# A minibinder on the strand edge of a reductase domain

The surface this binder covers is the edge of a β-strand and the neighbouring helices and loops, where hydrophobic side chains lie among charged ones. It belongs to a phosphoadenosine phosphosulphate reductase domain-containing protein from Alteromonadaceae. Every structure and binding effect here is a computed prediction, and none is an experimental result.

Target sequence: MHSMVDICSLNDKYNNVAGEDIIRSILAEAKKPIATSKFGPNAESFIKLLSKLSPTLPIIWIDVVFDNQAFRENMHSLRQRYQLNVITLCASLDEINKYESGKIPPYDSPAFSVFQKTLKVQPFERFLAEYRPDYWLTDIRQNESDARRELNIFDLKGTGTVKVAPFARDTSLKHTQYRQATKHFNDVCKPSLNLECGLHGL

Starting binder, 85 residues: MRFPKTLYIDDEYVVIVIPNLDPSVKGFEVEVKLDGEPVASLSAGIPETEDARVEIDEDGNVVVYIKKEAFRRSNIEISARPIKA

Predicted structure:
């Protein structure tokens, strides 16, 4: 179990370490690691690296059931190409059955936030509570949230899991291209009442 | 073997579904182990226990139910081998 002092020490230790080396070091220490991926248009580089460094690493993909066909197709493509250990995570049937095809809340409504929490956030929170991984690797980068926020490489979650963002502070040209591709993908996959995509990051 | 699997969690169980995606597959040999001990199977004579059960649904998918407490405290191994024509 890690403390906040331990997390501060981890962030100091790895502040200037390349992301691949961070992953390598964490996987060498981890006893029960996971990763997550949205399997978006820019996921492949992270996925390829994970598959090279840990072929059996569980990669959690949260299936919100509705409006996610492009992500699902990309997930299956990458799973087969790299022989990934993907665990698709869903809400319970009772939670899914609260929503019907064609009745997804409008993207710009308050009800959409509840929809995302019910089908995406809560299922992952329950998984963390039951599985209790020691480390959780993610491909979150500084430009995926409020641009003024300082994104830490290591963050302690309430379940005791250490969230690891090895590329949090990557400012390379690839980072800029990643942001542009993510914006285009999101524009194509906007949420709609007819089950089009519209996922937001965890 | 990397088989596709879907997981969801309800009030009592962690439920793991292994879809039957290959029409040439006629069934599965399935074994569930907790901490190396067999606790459920589909085609072996191993009795189901309080901690886990395995079934085939109407679409031919393997469905494994594991009690949440057992899931939290144990290392879980599921082996599923397709039976082809």
């Amino acid at each position: 179990m890690h403390s906040m002092v331990d997390i501060c020490s981890l962030n100091d230790k790895y502040n200037n370490v390349a992301g691949e080396d961070i992953i390598r070091s964490i996987l060498a220490e981890a006893k029960k690691p996971i990763a997550t991926s949205k399997f978006g248009p820019n996921a492949e580089s992270f996925i390829k690296l994970l598959s090279k460094l840990s072929p059996t690493l569980p990669i959690i993909w949260i299936d919100v059931v509705f409006d996610n066909q492009a992500f699902r197709e990309n997930m299956h493509s990458l799973r087969q190409r790299y022989q990934l250990n993907v665990i698709t995570l869903c809400a319970s049937l009772d939670e899914i059955n609260k929503y019907e095809s064609g009745k997804i809340p409008p993207y710009d409504s308050p009800a959409f936030s509840v929809f995302q929490k019910t089908l995406k956030v809560q299922p992952f929170e329950r998984f963390l509570a039951e599985y209790r991984p020691d480390y959780w690797l993610t491909d979150i980068r500084q430009n995926e949230s409020d641009a003024r926020r300082e994104l830490n490489i290591f963050d302690l979650k309430g379940t005791g899991t250490v969230k690891v963002a090895p590329f949090a502070r990557d400012t390379s040209l690839k980072h800029t291209q990643y942001r542009q591709a993510t914006k285009h993908f999101n524009d194509v996959c906007k949420p709609s009442l007819n089950l089009e995509c519209g996922l937001h990051g965890l | 073997m990397r088989f596709p699997k879907t997981l969801y969690i309800d009030d009592e169980y962690v439920v793991i579904v292994i879809p039957n995606l290959d029409p040439s597959v006629k069934g599965f040999e399935v074994e569930v182990k907790l901490d190396g001990e067999p606790v459920a199977s589909l085609s072996a004579g191993i009795p189901e226990t309080e901690d886990a059960r395995v079934e085939i649904d109407e679409d031919g998918n393997v469905v494994v139910y594991i009690k949440k407490e057992a899931f939290r405290r144990s290392n879980i191994e599921i082996s599923a081998r397709p039976i082809k024509a």

At the start, the binder's first strand pairs with the target's strand at Thr88 and Cys90, while its helix rests against the target's Glu130, Tyr131 and Arg132. Each mutant is made from, and compared with, the best design so far.

## The paired strand and the helix beside it

Does swapping the binder's proline 4 to valine, lysine 5 to leucine and arginine 72 to glutamine weaken or strengthen predicted binding? It weakens it. Val4 settles against the target's Arg79, and Leu5 adds backbone pairing with Val86. However, leucine cannot make lysine's side-chain hydrogen bond to the target's Asn85, and neutral Gln72 reduces a salt bridge with Glu130 to a hydrogen bond. Either loss could matter, but the swaps cannot be judged separately.

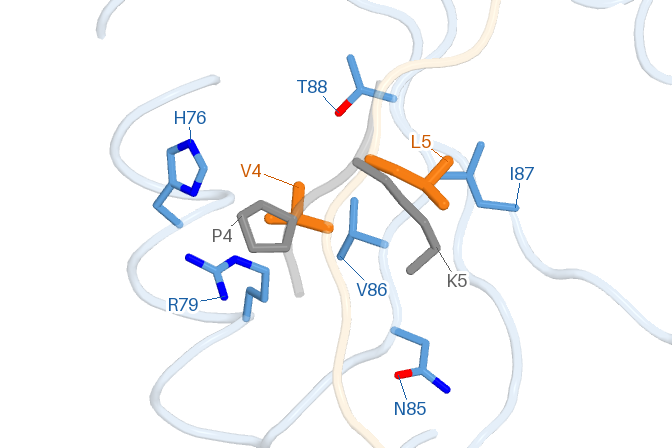
Lysine 5 to leucine and proline 4 to valine near the target's Arg79, Asn85 and Ile87, with old side chains gray, new ones orange and target residues blue. These views use one predicted model apiece and draw its polar contacts as dashes; the text counts only contacts that most of the models share.

What verdict would you give proline 4 to alanine, threonine 6 to isoleucine and arginine 72 to lysine? Very unfavourable: predicted binding falls sharply. The binder's Thr6 lies against the target's Thr88 and Cys90, whereas Ile6 only grazes Cys90, and Ala4 offers little contact. Lys72 keeps the positive charge but loses the salt bridge to the target's Glu130. The binder shifts and gives up its pairing with Cys90, and no single swap can be blamed.

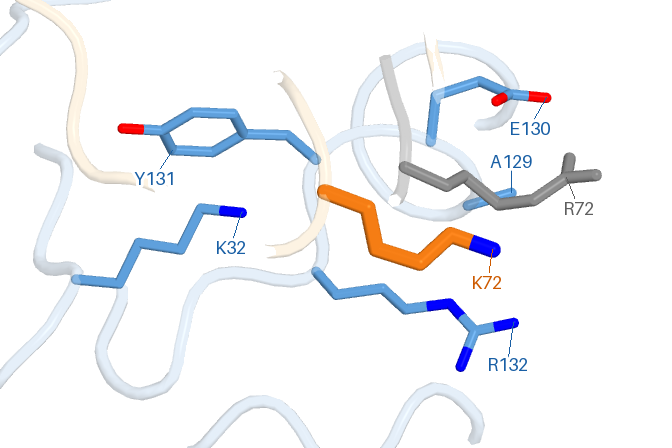
Arginine 72 to lysine, with the target's Lys32, Glu130 and Arg132.

Does lysine 5 to arginine make the binder stick better in the model? No, predicted binding is much worse, and the mutant cannot be placed reliably. Lys5 hydrogen-bonds to the target's Asn85 and lies along Ile87. Arginine has the same charge, so the fit of lysine's slimmer tip may matter more than charge alone.

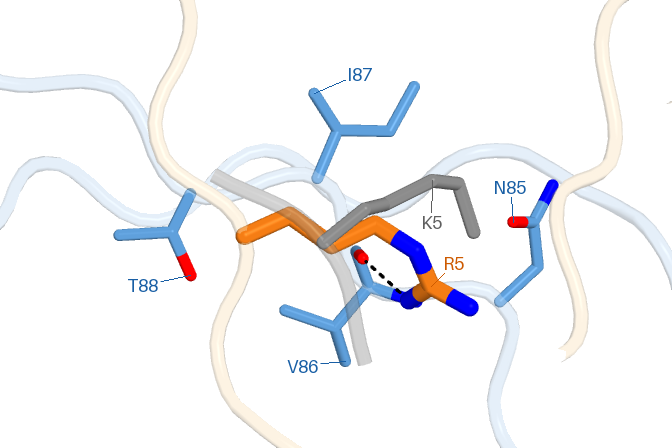
Lysine 5 to arginine beside the target's Asn85, Ile87 and Thr88.

Which direction does predicted affinity move with leucine 7 to arginine? Steeply downward. The binder's Leu7 nestles among the target's Ile87, Leu89 and Phe127, and its backbone pairs with Thr88 and Cys90. Arg7 holds no lasting contact, and the binder sits differently. Burying a charge in this hydrophobic patch is probably too costly.

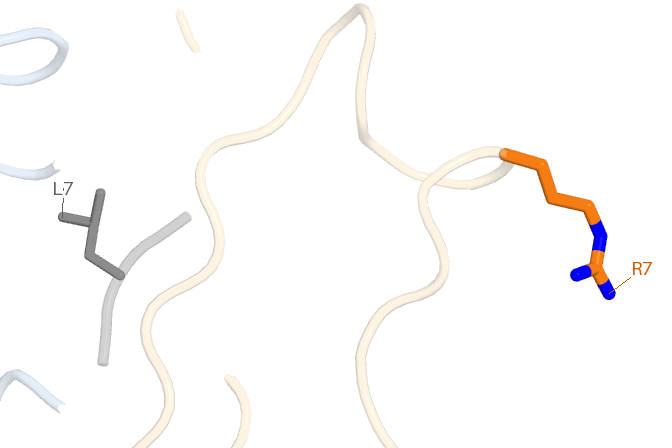
Leucine 7 to arginine, with the old binder laid onto the new pose and no target residue near enough to draw.

Would you expect phenylalanine 71 to tyrosine to destabilise the complex? Yes, the predicted loss is large, and no dependable binding position emerges. The binder's Phe71 presses against the target's Glu130 and Tyr131. Tyrosine adds only a hydroxyl, which suggests that the ring's tip has no spare room or no polar partner.

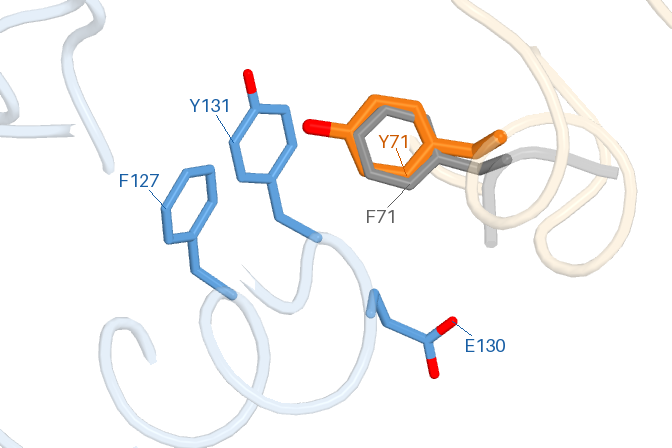
Phenylalanine 71 to tyrosine, with the target's Phe127, Glu130 and Tyr131.

## Along the binder's first strand

Are arginine 2 to tryptophan, proline 4 to glutamate and proline 19 to arginine likely to make the binder stickier? Yes, the model expects stronger binding. The contacts do not explain why. Arg2's hold around the target's Pro55, Thr56, Leu84 and Asn85 disappears, and Trp2 finds no stable replacement. Glu4 merely brushes the target's Met75, His76 and Thr88, position 19 stays out of contact, and the binder's Lys68 loses its salt bridge to Glu130. Removing prolines might suit the binder's strands, but that is conjecture. All three swaps carry forward in the best design so far.

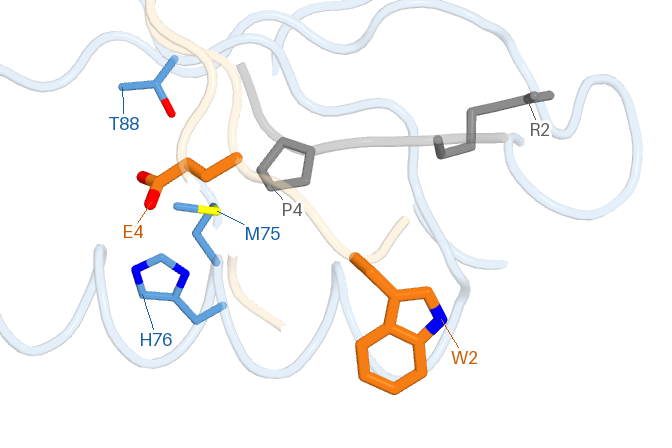
Arginine 2 to tryptophan and proline 4 to glutamate near the target's Met75, His76 and Thr88, with the old binder laid onto the new pose.

Does lysine 5 to isoleucine weaken or strengthen modelled binding? It weakens it. Isoleucine suits a strand, keeps the pairing with the target's Thr88 and leans on Ile87, but the hydrogen bond to Asn85 goes and the binder shifts. Together with the leucine and arginine mutants, this suggests that the site prefers a slender side chain with a hydrogen-bonding tip.

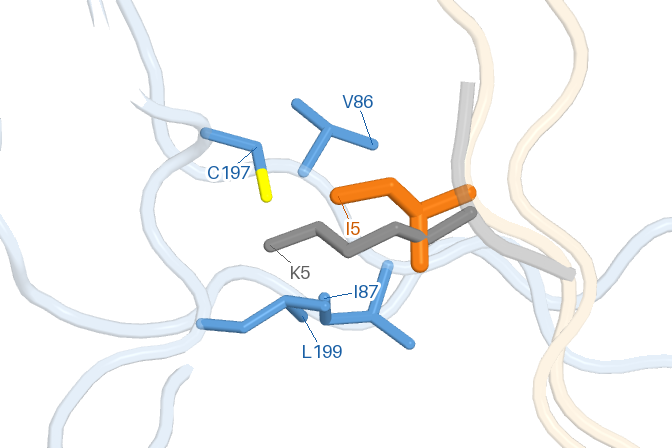
Isoleucine replacing lysine 5 near the target's Val86 and Ile87, with the old binder laid onto the new pose.

What verdict would you give isoleucine 9 to tyrosine? Favourable: predicted binding goes up. Ile9 touches the target's Arg126, Phe127 and Glu130, while Tyr9 keeps only Arg126 and Glu130, whose long side chains can cradle a ring. The binder shifts, losing its pairing with Cys90, and its Trp2 now meets the target's His76 and hydrogen-bonds to Gln80. Its Phe3 also gains a backbone hydrogen bond to Arg79. The benefit may therefore come from reseating the whole strand. This mutant becomes the best design so far.

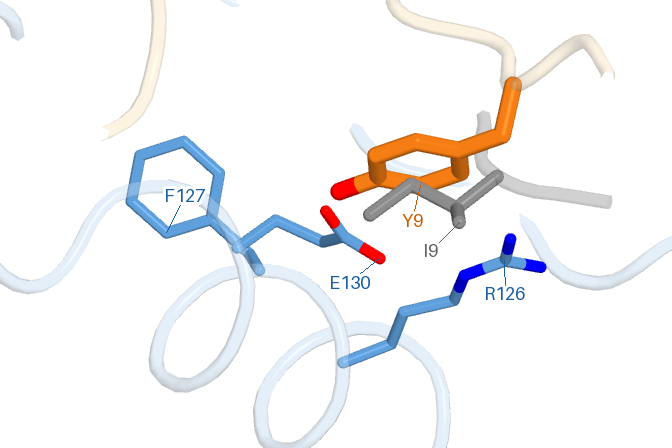
Isoleucine 9 to tyrosine, with the target's Arg126, Phe127 and Glu130.

Do phenylalanine 3 to tyrosine, tyrosine 9 to isoleucine and aspartate 10 to glycine help the binder stick? No, predicted binding stays roughly where it was. Tyr3 no longer lies against the target's Arg79, Ile9 loses Arg126, and position 10 remains out of contact. Meanwhile, the binder's Lys68 regains its salt bridge to Glu130, perhaps compensating. Tyr9 thus seems dispensable in this combination, although the best design so far retains it.

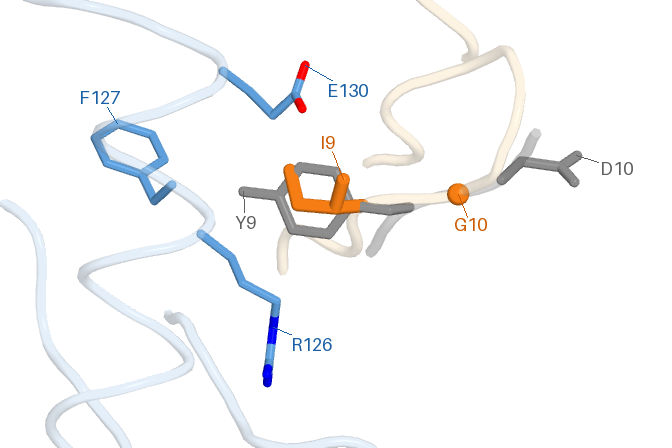
Tyrosine 9 to isoleucine and aspartate 10 to glycine near the target's Arg126, Phe127 and Glu130.

## The Tyr131 and Arg79 flanks

Which way does predicted affinity move with isoleucine 76 to arginine? Far downward, with no trustworthy placement of the binder. Ile76, on the binder's seventh strand, rests on the target's Tyr131 and forms a backbone hydrogen bond with it. A long, charged side chain probably spoils this hydrophobic fit, and the target's nearby Lys32 may repel it.

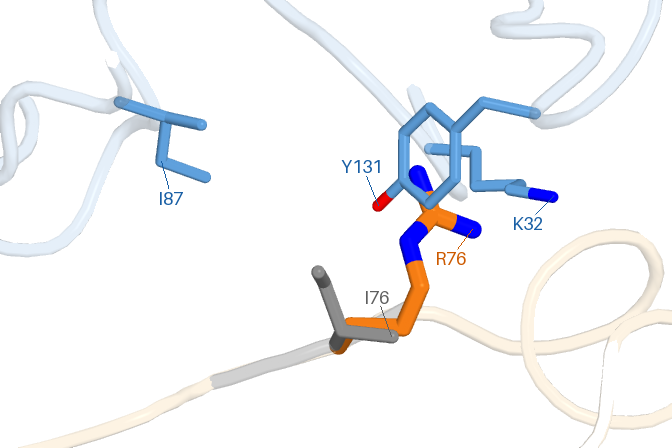
Isoleucine 76 to arginine, laid onto the earlier pose, with the target's Lys32, Ile87 and Tyr131.

Would you expect the binder's arginine 72 to glutamate to destabilise the complex? Yes, the model predicts a severe loss. The binder's Arg72 now hydrogen-bonds to the backbone of the target's Ala129 and sits beside the like-charged Arg132. Glu72 gives up that hydrogen bond but forms a salt bridge with Arg132, and the backbone bond to Lys32 survives. These contacts do not account for so large a drop, a reminder that an attractive charge pair guarantees little.

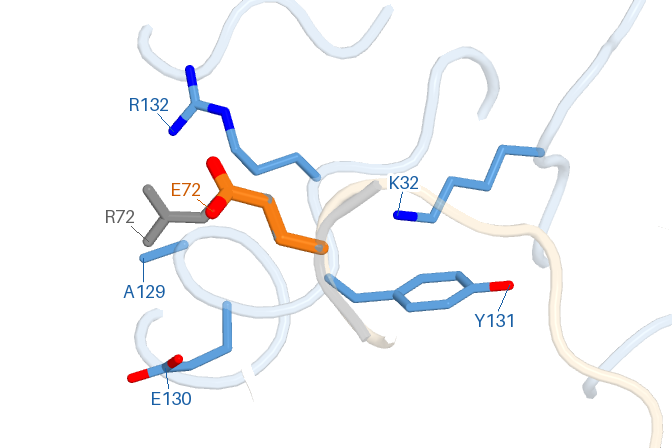
The binder's arginine 72 to glutamate, with the target's Lys32, Ala129, Glu130 and Arg132.

Is phenylalanine 3 to tyrosine, on its own, likely to make the binder stickier? No, predicted binding is about unchanged. The ring's contact with the target's Arg79 fades, but the backbone hydrogen bond remains, and a backbone bond needs no particular side chain. The binder's Arg72 also lets go of Ala129, so that bond appears not to be essential. Phe3 stays.

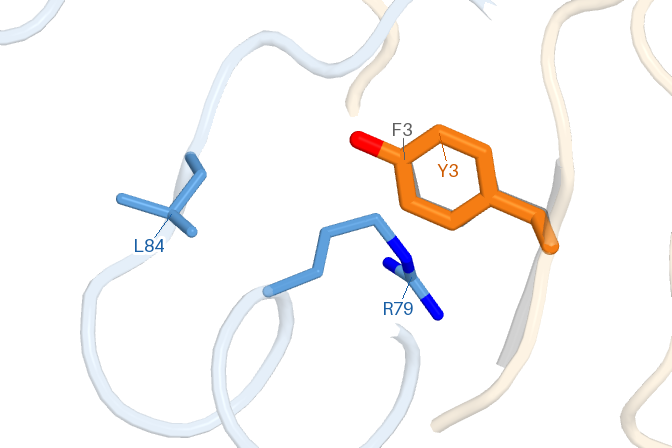
Phenylalanine 3 to tyrosine beside the target's Arg79 and Leu84.

## The seventh strand and its neighbours

Do the binder's lysine 68 to asparagine, arginine 72 to leucine and glutamate 77 to histidine weaken or strengthen predicted binding? They weaken it greatly, leaving the binder's position uncertain. Lys68 sits near the target's like-charged Arg126, and Glu77 only skims Thr56, so Arg72 has the most contacts to lose. Leucine seems ill-suited to its polar surroundings, though any of the swaps could be responsible.

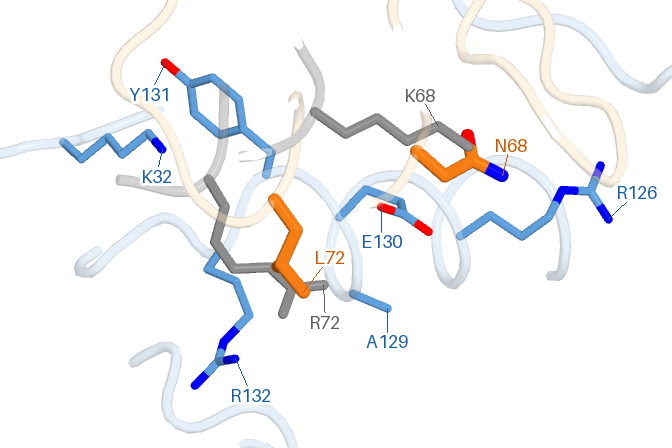
The binder's arginine 72 to leucine and lysine 68 to asparagine, with the target's Arg126, Glu130 and Arg132.

What verdict would you give lysine 68 to glutamate, glutamate 77 to aspartate and isoleucine 78 to leucine? Strongly unfavourable: predicted binding drops, and no convincing complex emerges. Glu68 could in principle attract the target's Arg126, but Glu130 is also nearby. The binder's Glu77 and Ile78 only graze the target's Thr56 and Asn85, respectively. Aspartate and leucine are less inclined to form strands than the residues they replace, so the cost may lie within the binder's fold.

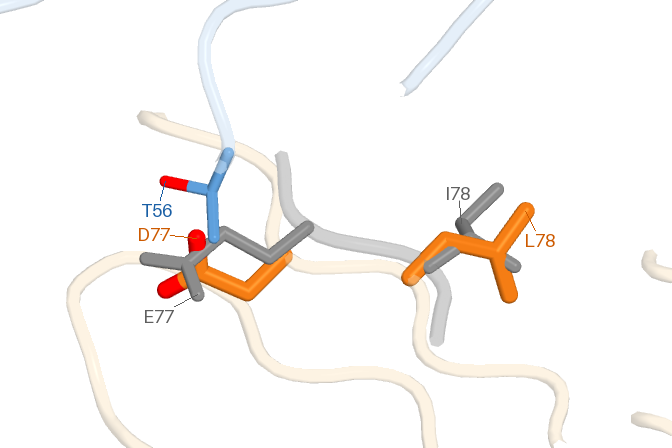
Isoleucine 78 to leucine and glutamate 77 to aspartate, laid onto the earlier pose, with the target's Thr56.

Do glutamate 4 to aspartate, leucine 7 to isoleucine and isoleucine 76 to methionine make the binder stick better? No, predicted binding is worse. Ile7 and Met76 keep their predecessors' contacts, so the clearest change is at position 4. The binder's Glu4 now forms a salt bridge with the target's Arg72, hydrogen-bonds to Thr88 and lies against His76. Shorter Asp4 loses all of these. Reach is a plausible explanation, although this swap is not tested alone.

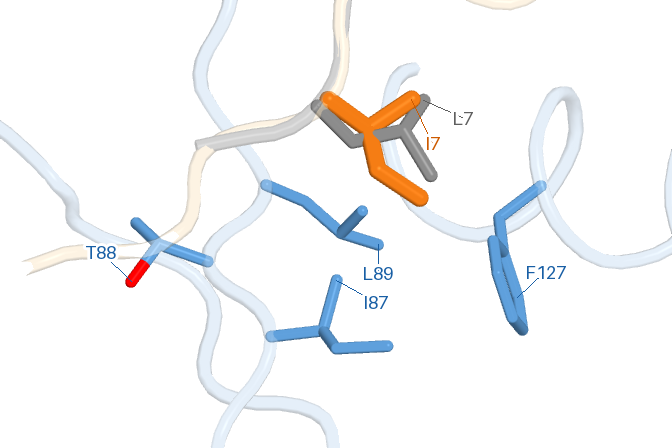
Leucine 7 to isoleucine among the target's Ile87, Leu89 and Phe127.

Which direction does predicted affinity move with glutamate 77 to threonine? Downward. The binder's Glu77 has only a faint contact with the target's Thr56, and Thr77 has none that persists. So small a change at the interface leaves the result unexplained.

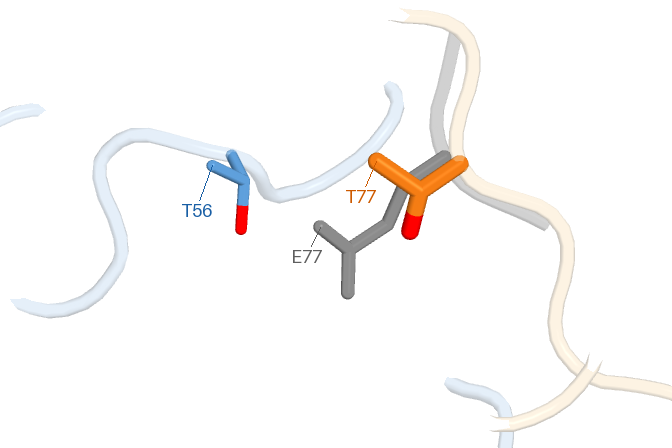
Glutamate 77 to threonine near the target's Thr56.

## The whole interface

The best design overall carries arginine 2 to tryptophan, proline 4 to glutamate, isoleucine 9 to tyrosine and proline 19 to arginine. It is predicted to bind far better than the starting binder, and its interface is modelled with confidence.

Final binder: MWFEKTLYYDDEYVVIVIRNLDPSVKGFEVEVKLDGEPVASLSAGIPETEDARVEIDEDGNVVVYIKKEAFRRSNIEISARPIKA

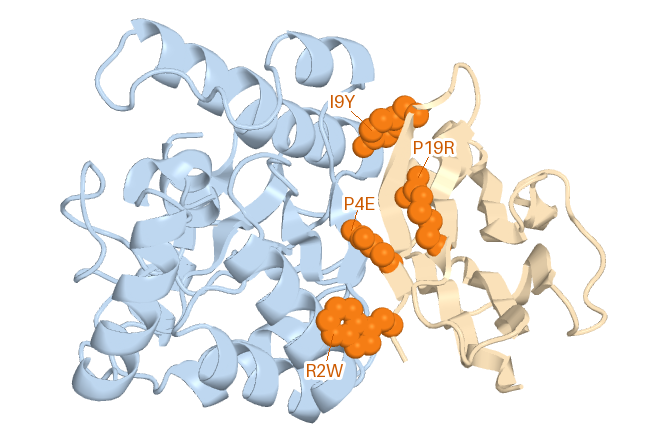
The final complex, with the target pale blue, the binder pale orange and the side chains that differ from the start as orange spheres.

The predictions favor a binder strand paired with the target's Thr88. Along it, they favor lysine at position 5 to reach Asn85 and a hydrophobic residue such as leucine at position 7, against Ile87, Leu89 and Phe127. The binder's Trp2 and Glu4 engage the target's helix from Arg72 to Gln80, though their individual value is unproven. Tyrosine at position 9 suits Arg126 and Glu130 in at least one setting, and position 3 accepts phenylalanine or tyrosine.

Around the target's Tyr131, the predictions favor keeping the binder's Phe71, a hydrophobic residue such as Ile76, and Arg72 despite its like-charged neighbour. Glu77 is also worth keeping, for unclear reasons. They argue against arginine at binder positions 5, 7 or 76, a purely hydrophobic side chain at 5, a hydroxyl on the ring at 71, and charge reversal at 72.